The target was oxidized purine nucleoside triphosphate hydrolase from the PVC group.

Target sequence: MKFSEIDWAQWRPRETATLMFIRMDGMVLLIRKLQGMGAGLINAPGGRVDPGETPRQGAIREAQEELKVTPYEPTEAGVLDFEFTNGYSLRCHVFTAATYDGIPTETPEAIPLWIDEREMPYNQMWADDRVWMPLVLANRKFHGRFLFEDEQMLGCEIDVAPRAGVELAS

Starting minibinder sequence: MTEEERARRELESVFEQFRQAMRDGSDPEFQEQLFRLLERVISRYYRAYRDEEELERYLRVKEDYRR

Folding the sequences together gives this model.
Amino acid sequence: MKFSEIDWAQWRPRETATLMFIRMDGMVLLIRKLQGMGAGLINAPGGRVDPGETPRQGAIREAQEELKVTPYEPTEAGVLDFEFTNGYSLRCHVFTAATYDGIPTETPEAIPLWIDEREMPYNQMWADDRVWMPLVLANRKFHGRFLFEDEQMLGCEIDVAPRAGVELAS
Amino acid sequence: MTEEERARRELESVFEQFRQAMRDGSDPEFQEQLFRLLERVISRYYRAYRDEEELERYLRVKEDYRR
């Protein structure tokens, strides 16, 4: 399968997931993932959205479960659509938050990391992260589409929202 | 909540995170990441509000940590 063969207009995800970027003074709270897809890699807190949840609610719940923190007033930064050659597919809603309650704590799922935004460890992250994370850090809304085979990115396309004075917090 | 109240809460949260990490014997690399975050937050807070009491608190924490 090639990226150019995907009909994104008819595409539908099998699952919906979230990522939550908590940022403070040029640093971002990430995790080393201990379980599940991407174990061993560095990622933002996140996971699948449960039945009856909005993506925003799911992003907050996952931060609570993985790190014992509750983000305040997260805003939507973008959407990522992942197609995998094995037939799996995922829509991921990306959020940011400037504040939170609680103490980041290691759990069976994750080890907390505070990373300088100018020193992002992309070589220990999913291959797509270097494509879209700069947009999160620049506060630019985006919609990204990716094709993966296992952990290898086979292709991508990023649409970035126009910069205007109308970008709203959610 | 006012900008000052939010800034004060952020500072207090980071102090608590660092204190907890030290008390729990967390990974030294994580302790250092938290200390660097604390330095950035206290610098922003002091620059904005000139709170001598919080600066003194930070300096004591720094002295103990950098021993």

All structures and binding effects described here were predicted by computation, and none was measured in a laboratory.

The first variant changed Q to E at position 17 in binder helix 1 and Q to S at position 33 in helix 2. Predicted binding was greatly reduced relative to the starting design, which remained the template, the best design so far. Binder Q17 had hydrogen-bonded to target Y100 and W114, and binder Q33 to the W114 backbone. The variant could not be placed reliably on the target, and this result alone could not separate the two swaps.

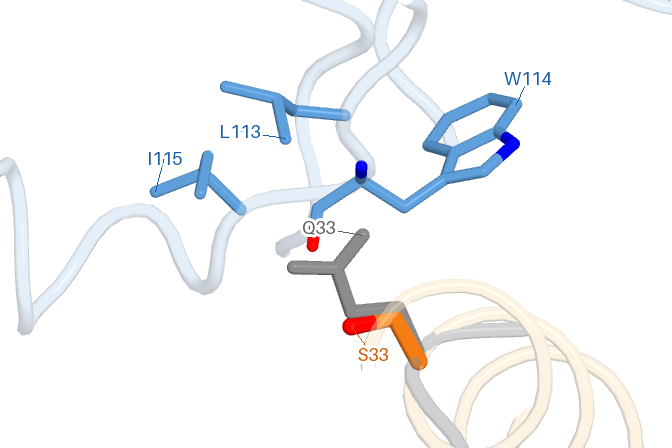
Q to S at position 33, overlaid on the template's pose near target L113, W114 and I115, with the old side chain gray, the new one orange and target residues blue. Only one of the repeated predictions is pictured each time, with dashes for its possible hydrogen bonds; the discussion ignores those that don't recur across predictions.

Swapping R to Y at position 40, in helix 2, was predicted to be strongly deleterious. The arginine had formed a salt bridge with target D116 and hydrogen bonds to the backbone of target D25 and G26. Tyrosine lacks the positive charge suited to this acidic patch, a possible cost in this template, although no dependable structure emerged to show it.

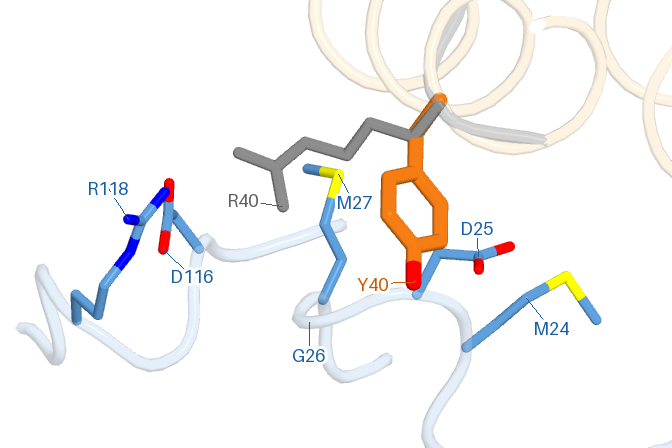
R to Y at position 40, overlaid on the template's pose near target D25, G26, M27 and D116.

With R to F at position 6 and Q to M at position 17, both in helix 1, computed binding went down sharply. Binder R6 had only grazed target T99, whereas binder Q17 had made hydrogen bonds that methionine could not readily replace. The variant's placement was uncertain, and neither swap could be blamed individually.

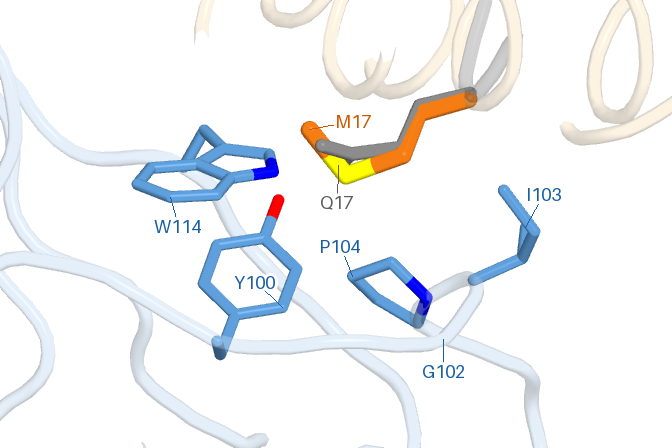
Q to M at position 17, superimposed on the template's pose beside target Y100, I103, P104 and W114.

A variant combining F to Y at position 30 with Q to E at position 33 was far inferior by the score. Both original helix 2 residues had rested on one target strand, F30 against its P112, L113 and W114, and Q33 against W114. No trustworthy complex was obtained, but a charged glutamate cannot donate a side-chain hydrogen bond and may have suited the strand's backbone poorly.

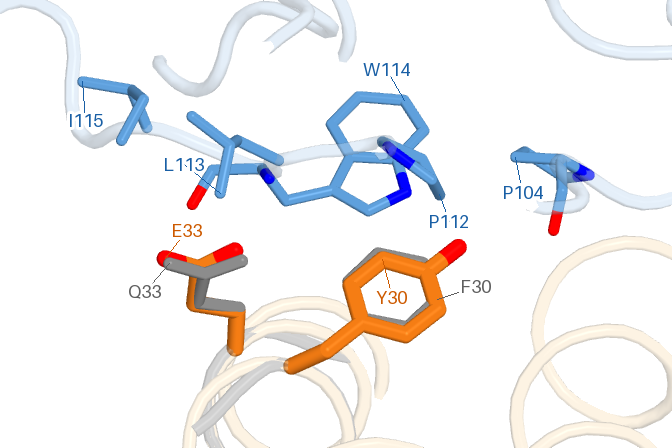
F to Y at position 30 and Q to E at position 33, drawn in the template's pose with target P112, L113 and W114.

Next came R to E at position 6 and R to D at position 36, and predicted binding was severely reduced. Binder R36, in helix 2, had formed a salt bridge with target D116. An aspartate there would be expected to repel that partner, though the unresolved binding mode and the second charge reversal left the cause open.

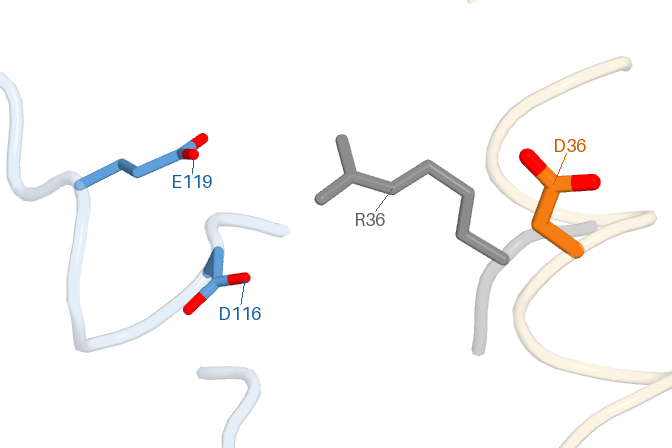
R to D at position 36, overlaid on the template's pose near target D116 and E119.

The helix 2 pair of F to Y at position 30 and V to K at position 41 was predicted to be about neutral, and was not carried forward. Tyrosine preserved the ring's contacts with target P112, L113 and W114. Lysine still touched target M24 and added a salt bridge to target D25. Meanwhile, binder E16 lost its packing against target I103, as did binder R44 against target D25, so gains and losses may have cancelled.

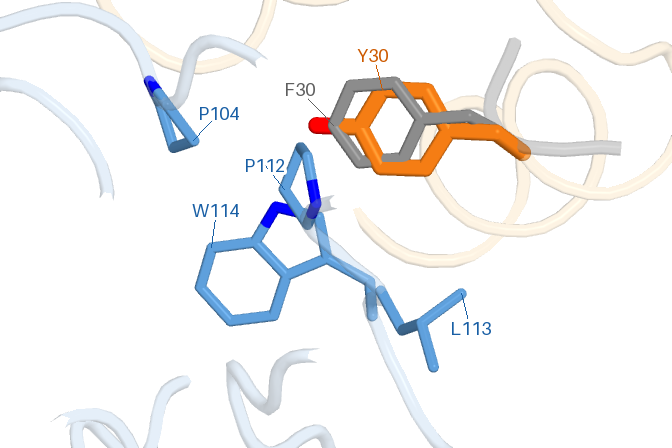
F to Y at position 30, with target P104, P112, L113 and W114.

When Q to S at position 33 was made alone, predicted binding was improved, and this variant became the template. Serine kept both the packing against target W114 and the hydrogen bond to its backbone. Binder D27, in a loop, gained a backbone hydrogen bond with target E106 and contact with target I111, while some helix 2 contacts lapsed, including that of binder F30 with target L113. The shorter side chain may have let the loop settle closer. In hindsight, the first variant's loss probably involved its glutamate at position 17.

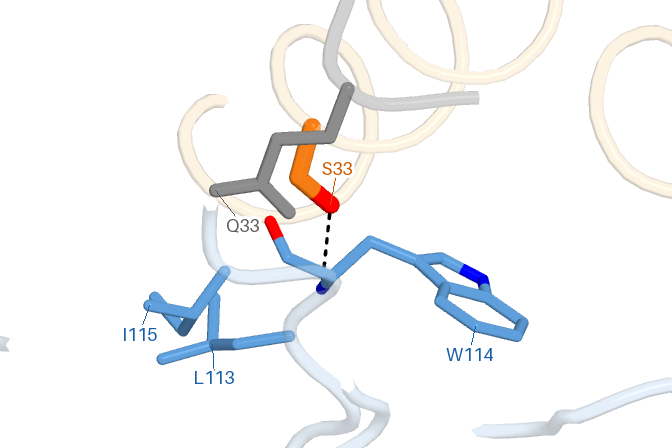
Q to S at position 33, with target L113, W114 and I115.

On the new template, F to Y at position 30 with R to V at position 44 sent computed binding steeply down. Binder F30 had lain against target P104 and P112, and binder R44, farther along helix 2, had paired with target D25. The new contacts could not be assigned. Since tyrosine had been tolerated once, the missing salt bridge was a plausible but unisolated cause.

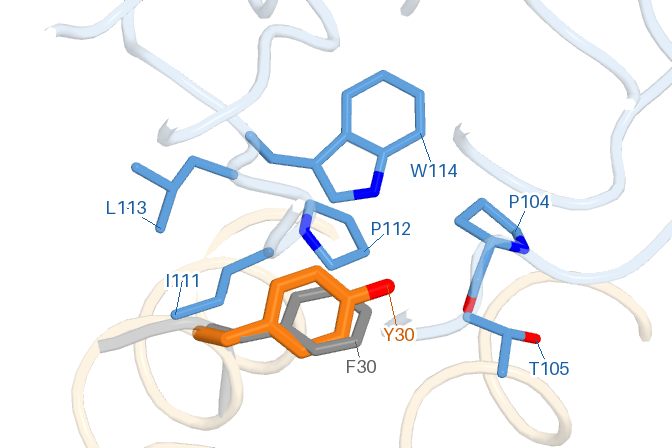
F to Y at position 30, set in the template's pose among target P104, I111, P112 and W114.

The single swap of F to M at position 30 was predicted to be highly deleterious. The phenyl ring had contacted target P104 and P112, and without it the binder found no well-defined position. Aromatic faces stack well on proline rings, and a flexible methionine probably could not supply the same flat surface.

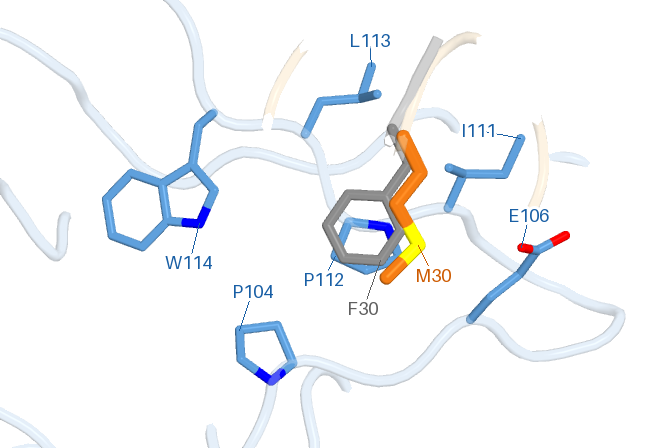
F to M at position 30, with target P104, I111, P112 and W114.

Changing L to V at position 34, in helix 2, gave a variant that was inferior by the score. Leucine had reached target W114, but the shorter valine made no lasting target contact, and the binder adopted a different pose. In this template, the longer side chain may have helped to hold the helix in place.

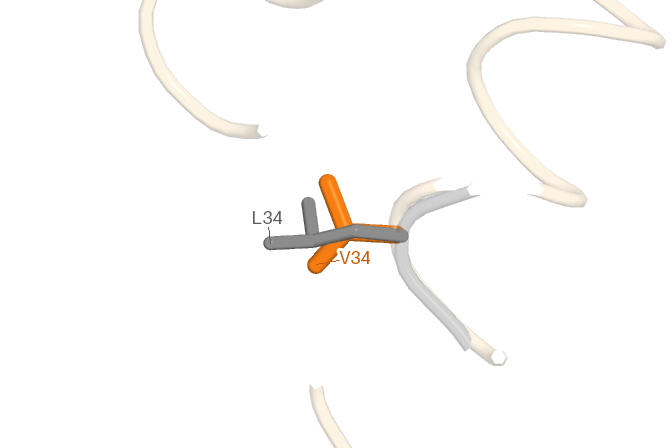
L to V at position 34, with the old binder overlaid on the new pose and no target residue near enough to draw.

After Q to M at position 17 and R to Y at position 40, predicted binding was essentially unchanged, and the template was retained. Methionine gave up the hydrogen bonds and only brushed target Y100, I103 and P104. Tyrosine lost the salt bridge to target D116 but kept a hydrogen bond to the target D25 backbone, to which binder R44 now also bonded. Both swaps had appeared in much poorer variants of the starting design, so their effects evidently depended on the surrounding sequence.

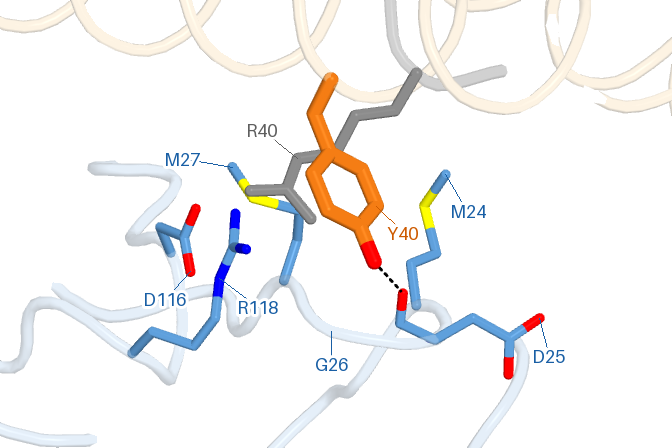
R to Y at position 40, with target D25, G26, M27 and D116.

Computed binding went far down with S to D at position 33. Serine had hydrogen-bonded to the backbone of target W114, whereas the aspartate variant had no clear docking arrangement. As with glutamate earlier, a negative charge may have been costly to strip of water so close to the strand.

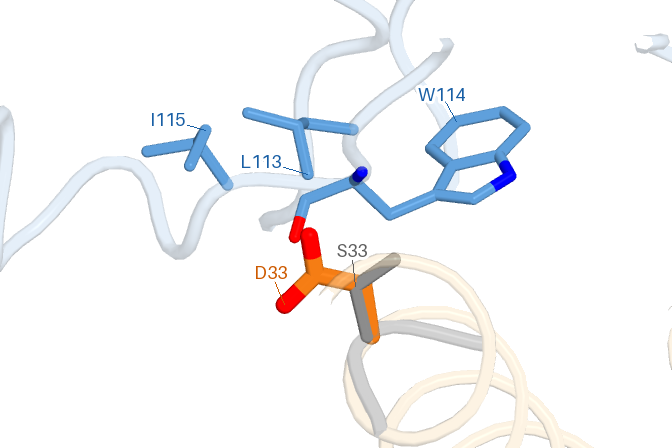
S to D at position 33, superimposed on the template's pose beside target L113, W114 and I115.

Pairing S to Y at position 33 with R to L at position 40 greatly reduced predicted binding. A tyrosine might have been crowded where serine had fitted against target W114, and leucine could not reproduce arginine's polar contacts with target D25 and D116. Without a reliable model of the complex, either explanation remained possible.

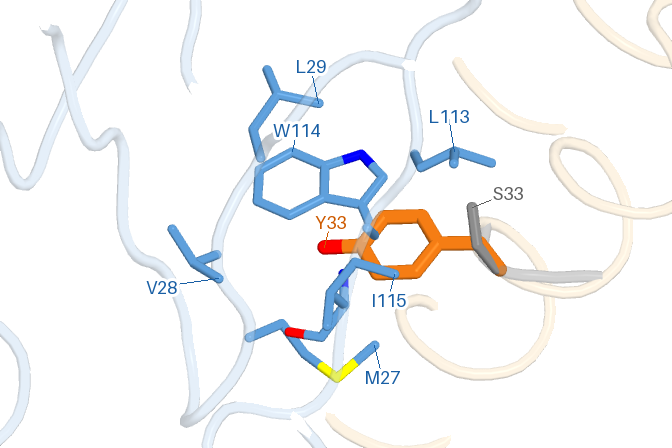
S to Y at position 33, drawn in the template's pose with target M27, L29, L113 and W114.

The swaps Q to I at position 17 and R to K at position 44 were together predicted to be very deleterious. Isoleucine could not offer glutamine's hydrogen bonds to target Y100 and W114, and its branched shape may have fitted less easily than methionine. Lysine kept the charge that had paired with target D25, but with less reach. The geometry was too uncertain to distinguish these effects.

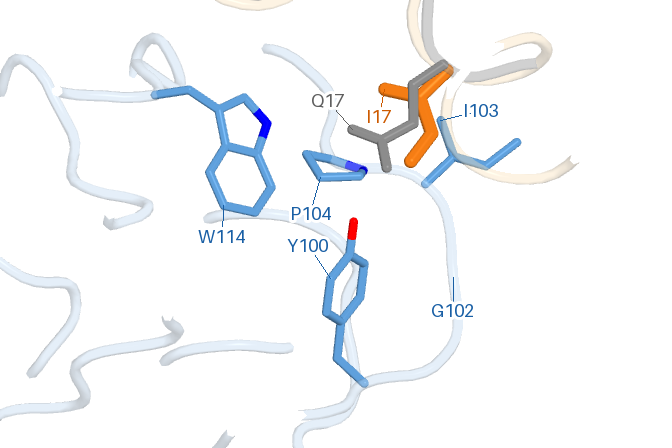
Q to I at position 17, overlaid on the template's pose near target Y100, I103, P104 and W114.

By the score, V to N at position 41 was far inferior. Valine had packed against target D25, and the variant could not be positioned with confidence. That modest contact did not explain so large a loss, though asparagine's low preference for helices may have contributed.

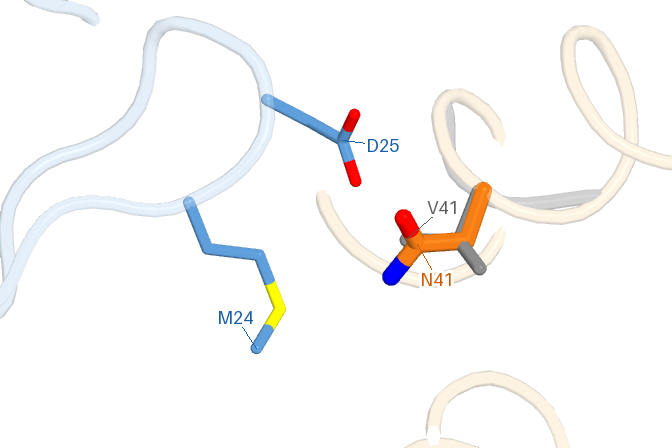
V to N at position 41, set in the template's pose beside target M24 and D25.

For Q to I at position 20 in helix 1 and D to F at position 27 in the loop, predicted binding was heavily reduced. Binder Q20 had touched target I103, and binder D27 had engaged target E106 and I111. A bulky ring may have disturbed the loop, but the swaps were not tested separately and no convincing complex resulted.

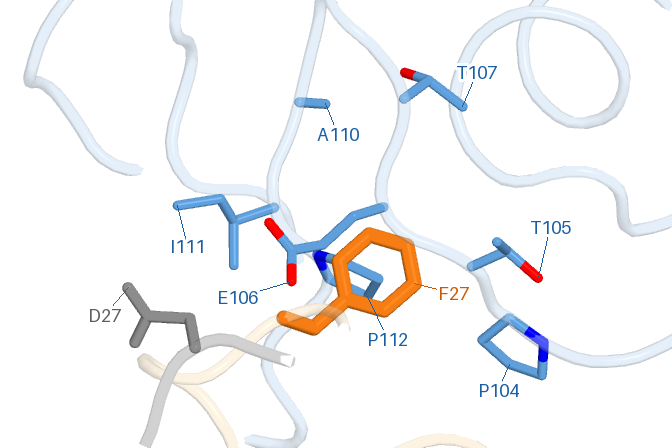
D to F at position 27, overlaid on the template's pose near target T105, E106, I111 and P112.

With E to K at position 10 and D to R at position 24, both in helix 1, computed binding went up greatly, and the variant became the template. Binder E10 had sat near the like charge of target D25. Lysine turned that repulsion into a salt bridge while still resting against target M24. Binder D24 had made no persistent target contact, and the arginine replacing it only skimmed target T105. The salt bridge offered the clearest explanation, but the gain belonged to the pair.

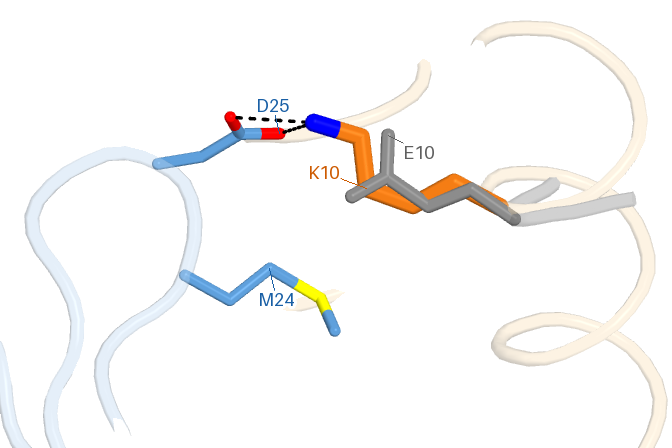
E to K at position 10, with target M24 and D25.

The swap of L to V at position 34 was repeated on this template, where it was predicted to be beneficial and was kept. Valine made only glancing contact with target W114, against which leucine had packed, and binder Q17 lost its hydrogen bond to target Y100. These contacts did not account for the gain. The same swap had thus given opposite outcomes on two templates.

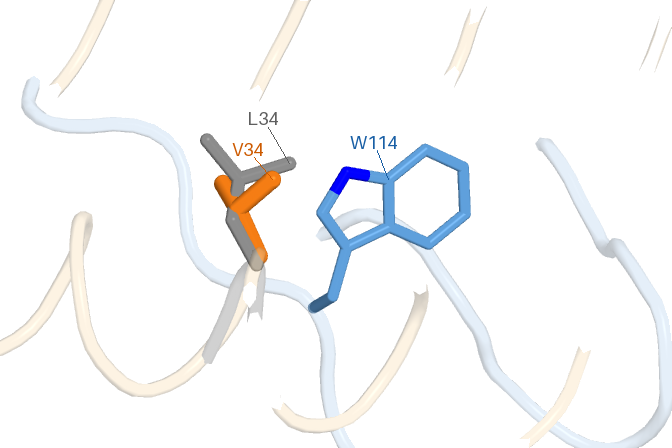
L to V at position 34, with target W114.

This last variant was the best overall, far superior to the starting design by the score. It carried E to K at position 10, D to R at position 24, Q to S at position 33 and L to V at position 34, and its interface was modelled with confidence.

Final sequence: MTEEERARRKLESVFEQFRQAMRRGSDPEFQESVFRLLERVISRYYRAYRDEEELERYLRVKEDYRR

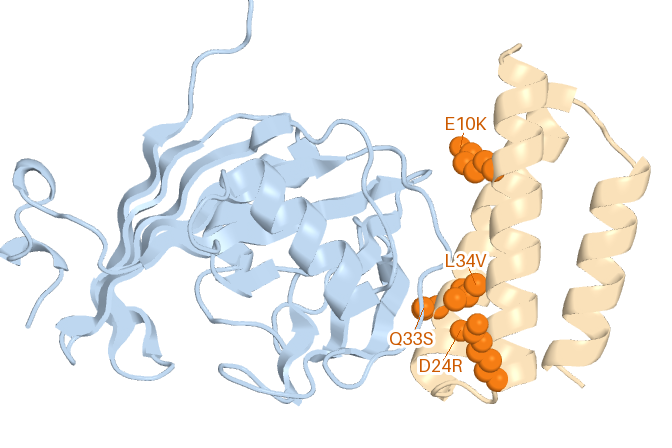
The whole final complex, with the target pale blue, the binder pale orange and side chains that differ from the start shown as orange spheres.

Overall, the predictions favored a binder that fitted closely along the target strand from P112 to W114 and faced target D25 and D116 with positive charge. Along the strand, they preferred a small hydrogen-bonding serine at binder position 33 and an aromatic ring at 30. Binder Q17 hydrogen-bonded to target W114, and binder L37, never varied, supplied hydrophobic packing against target M24, M27 and W114. Binder D27 contacted target E106 and I111, and binder E29 paired with target R32. At the acidic patch, binder K10 and R44 paired with target D25, and binder R40 with target D116.

The predictions disfavored aspartate at binder position 33, methionine at 30 and asparagine at 41. Less certainly, because they came in pairs, they also argued against glutamate or isoleucine at 17, glutamate or tyrosine at 33, and replacing arginine at 36 or 44. Methionine at 17, valine at 34 and tyrosine at 40 depended on context, and would need to be reassessed on any new template.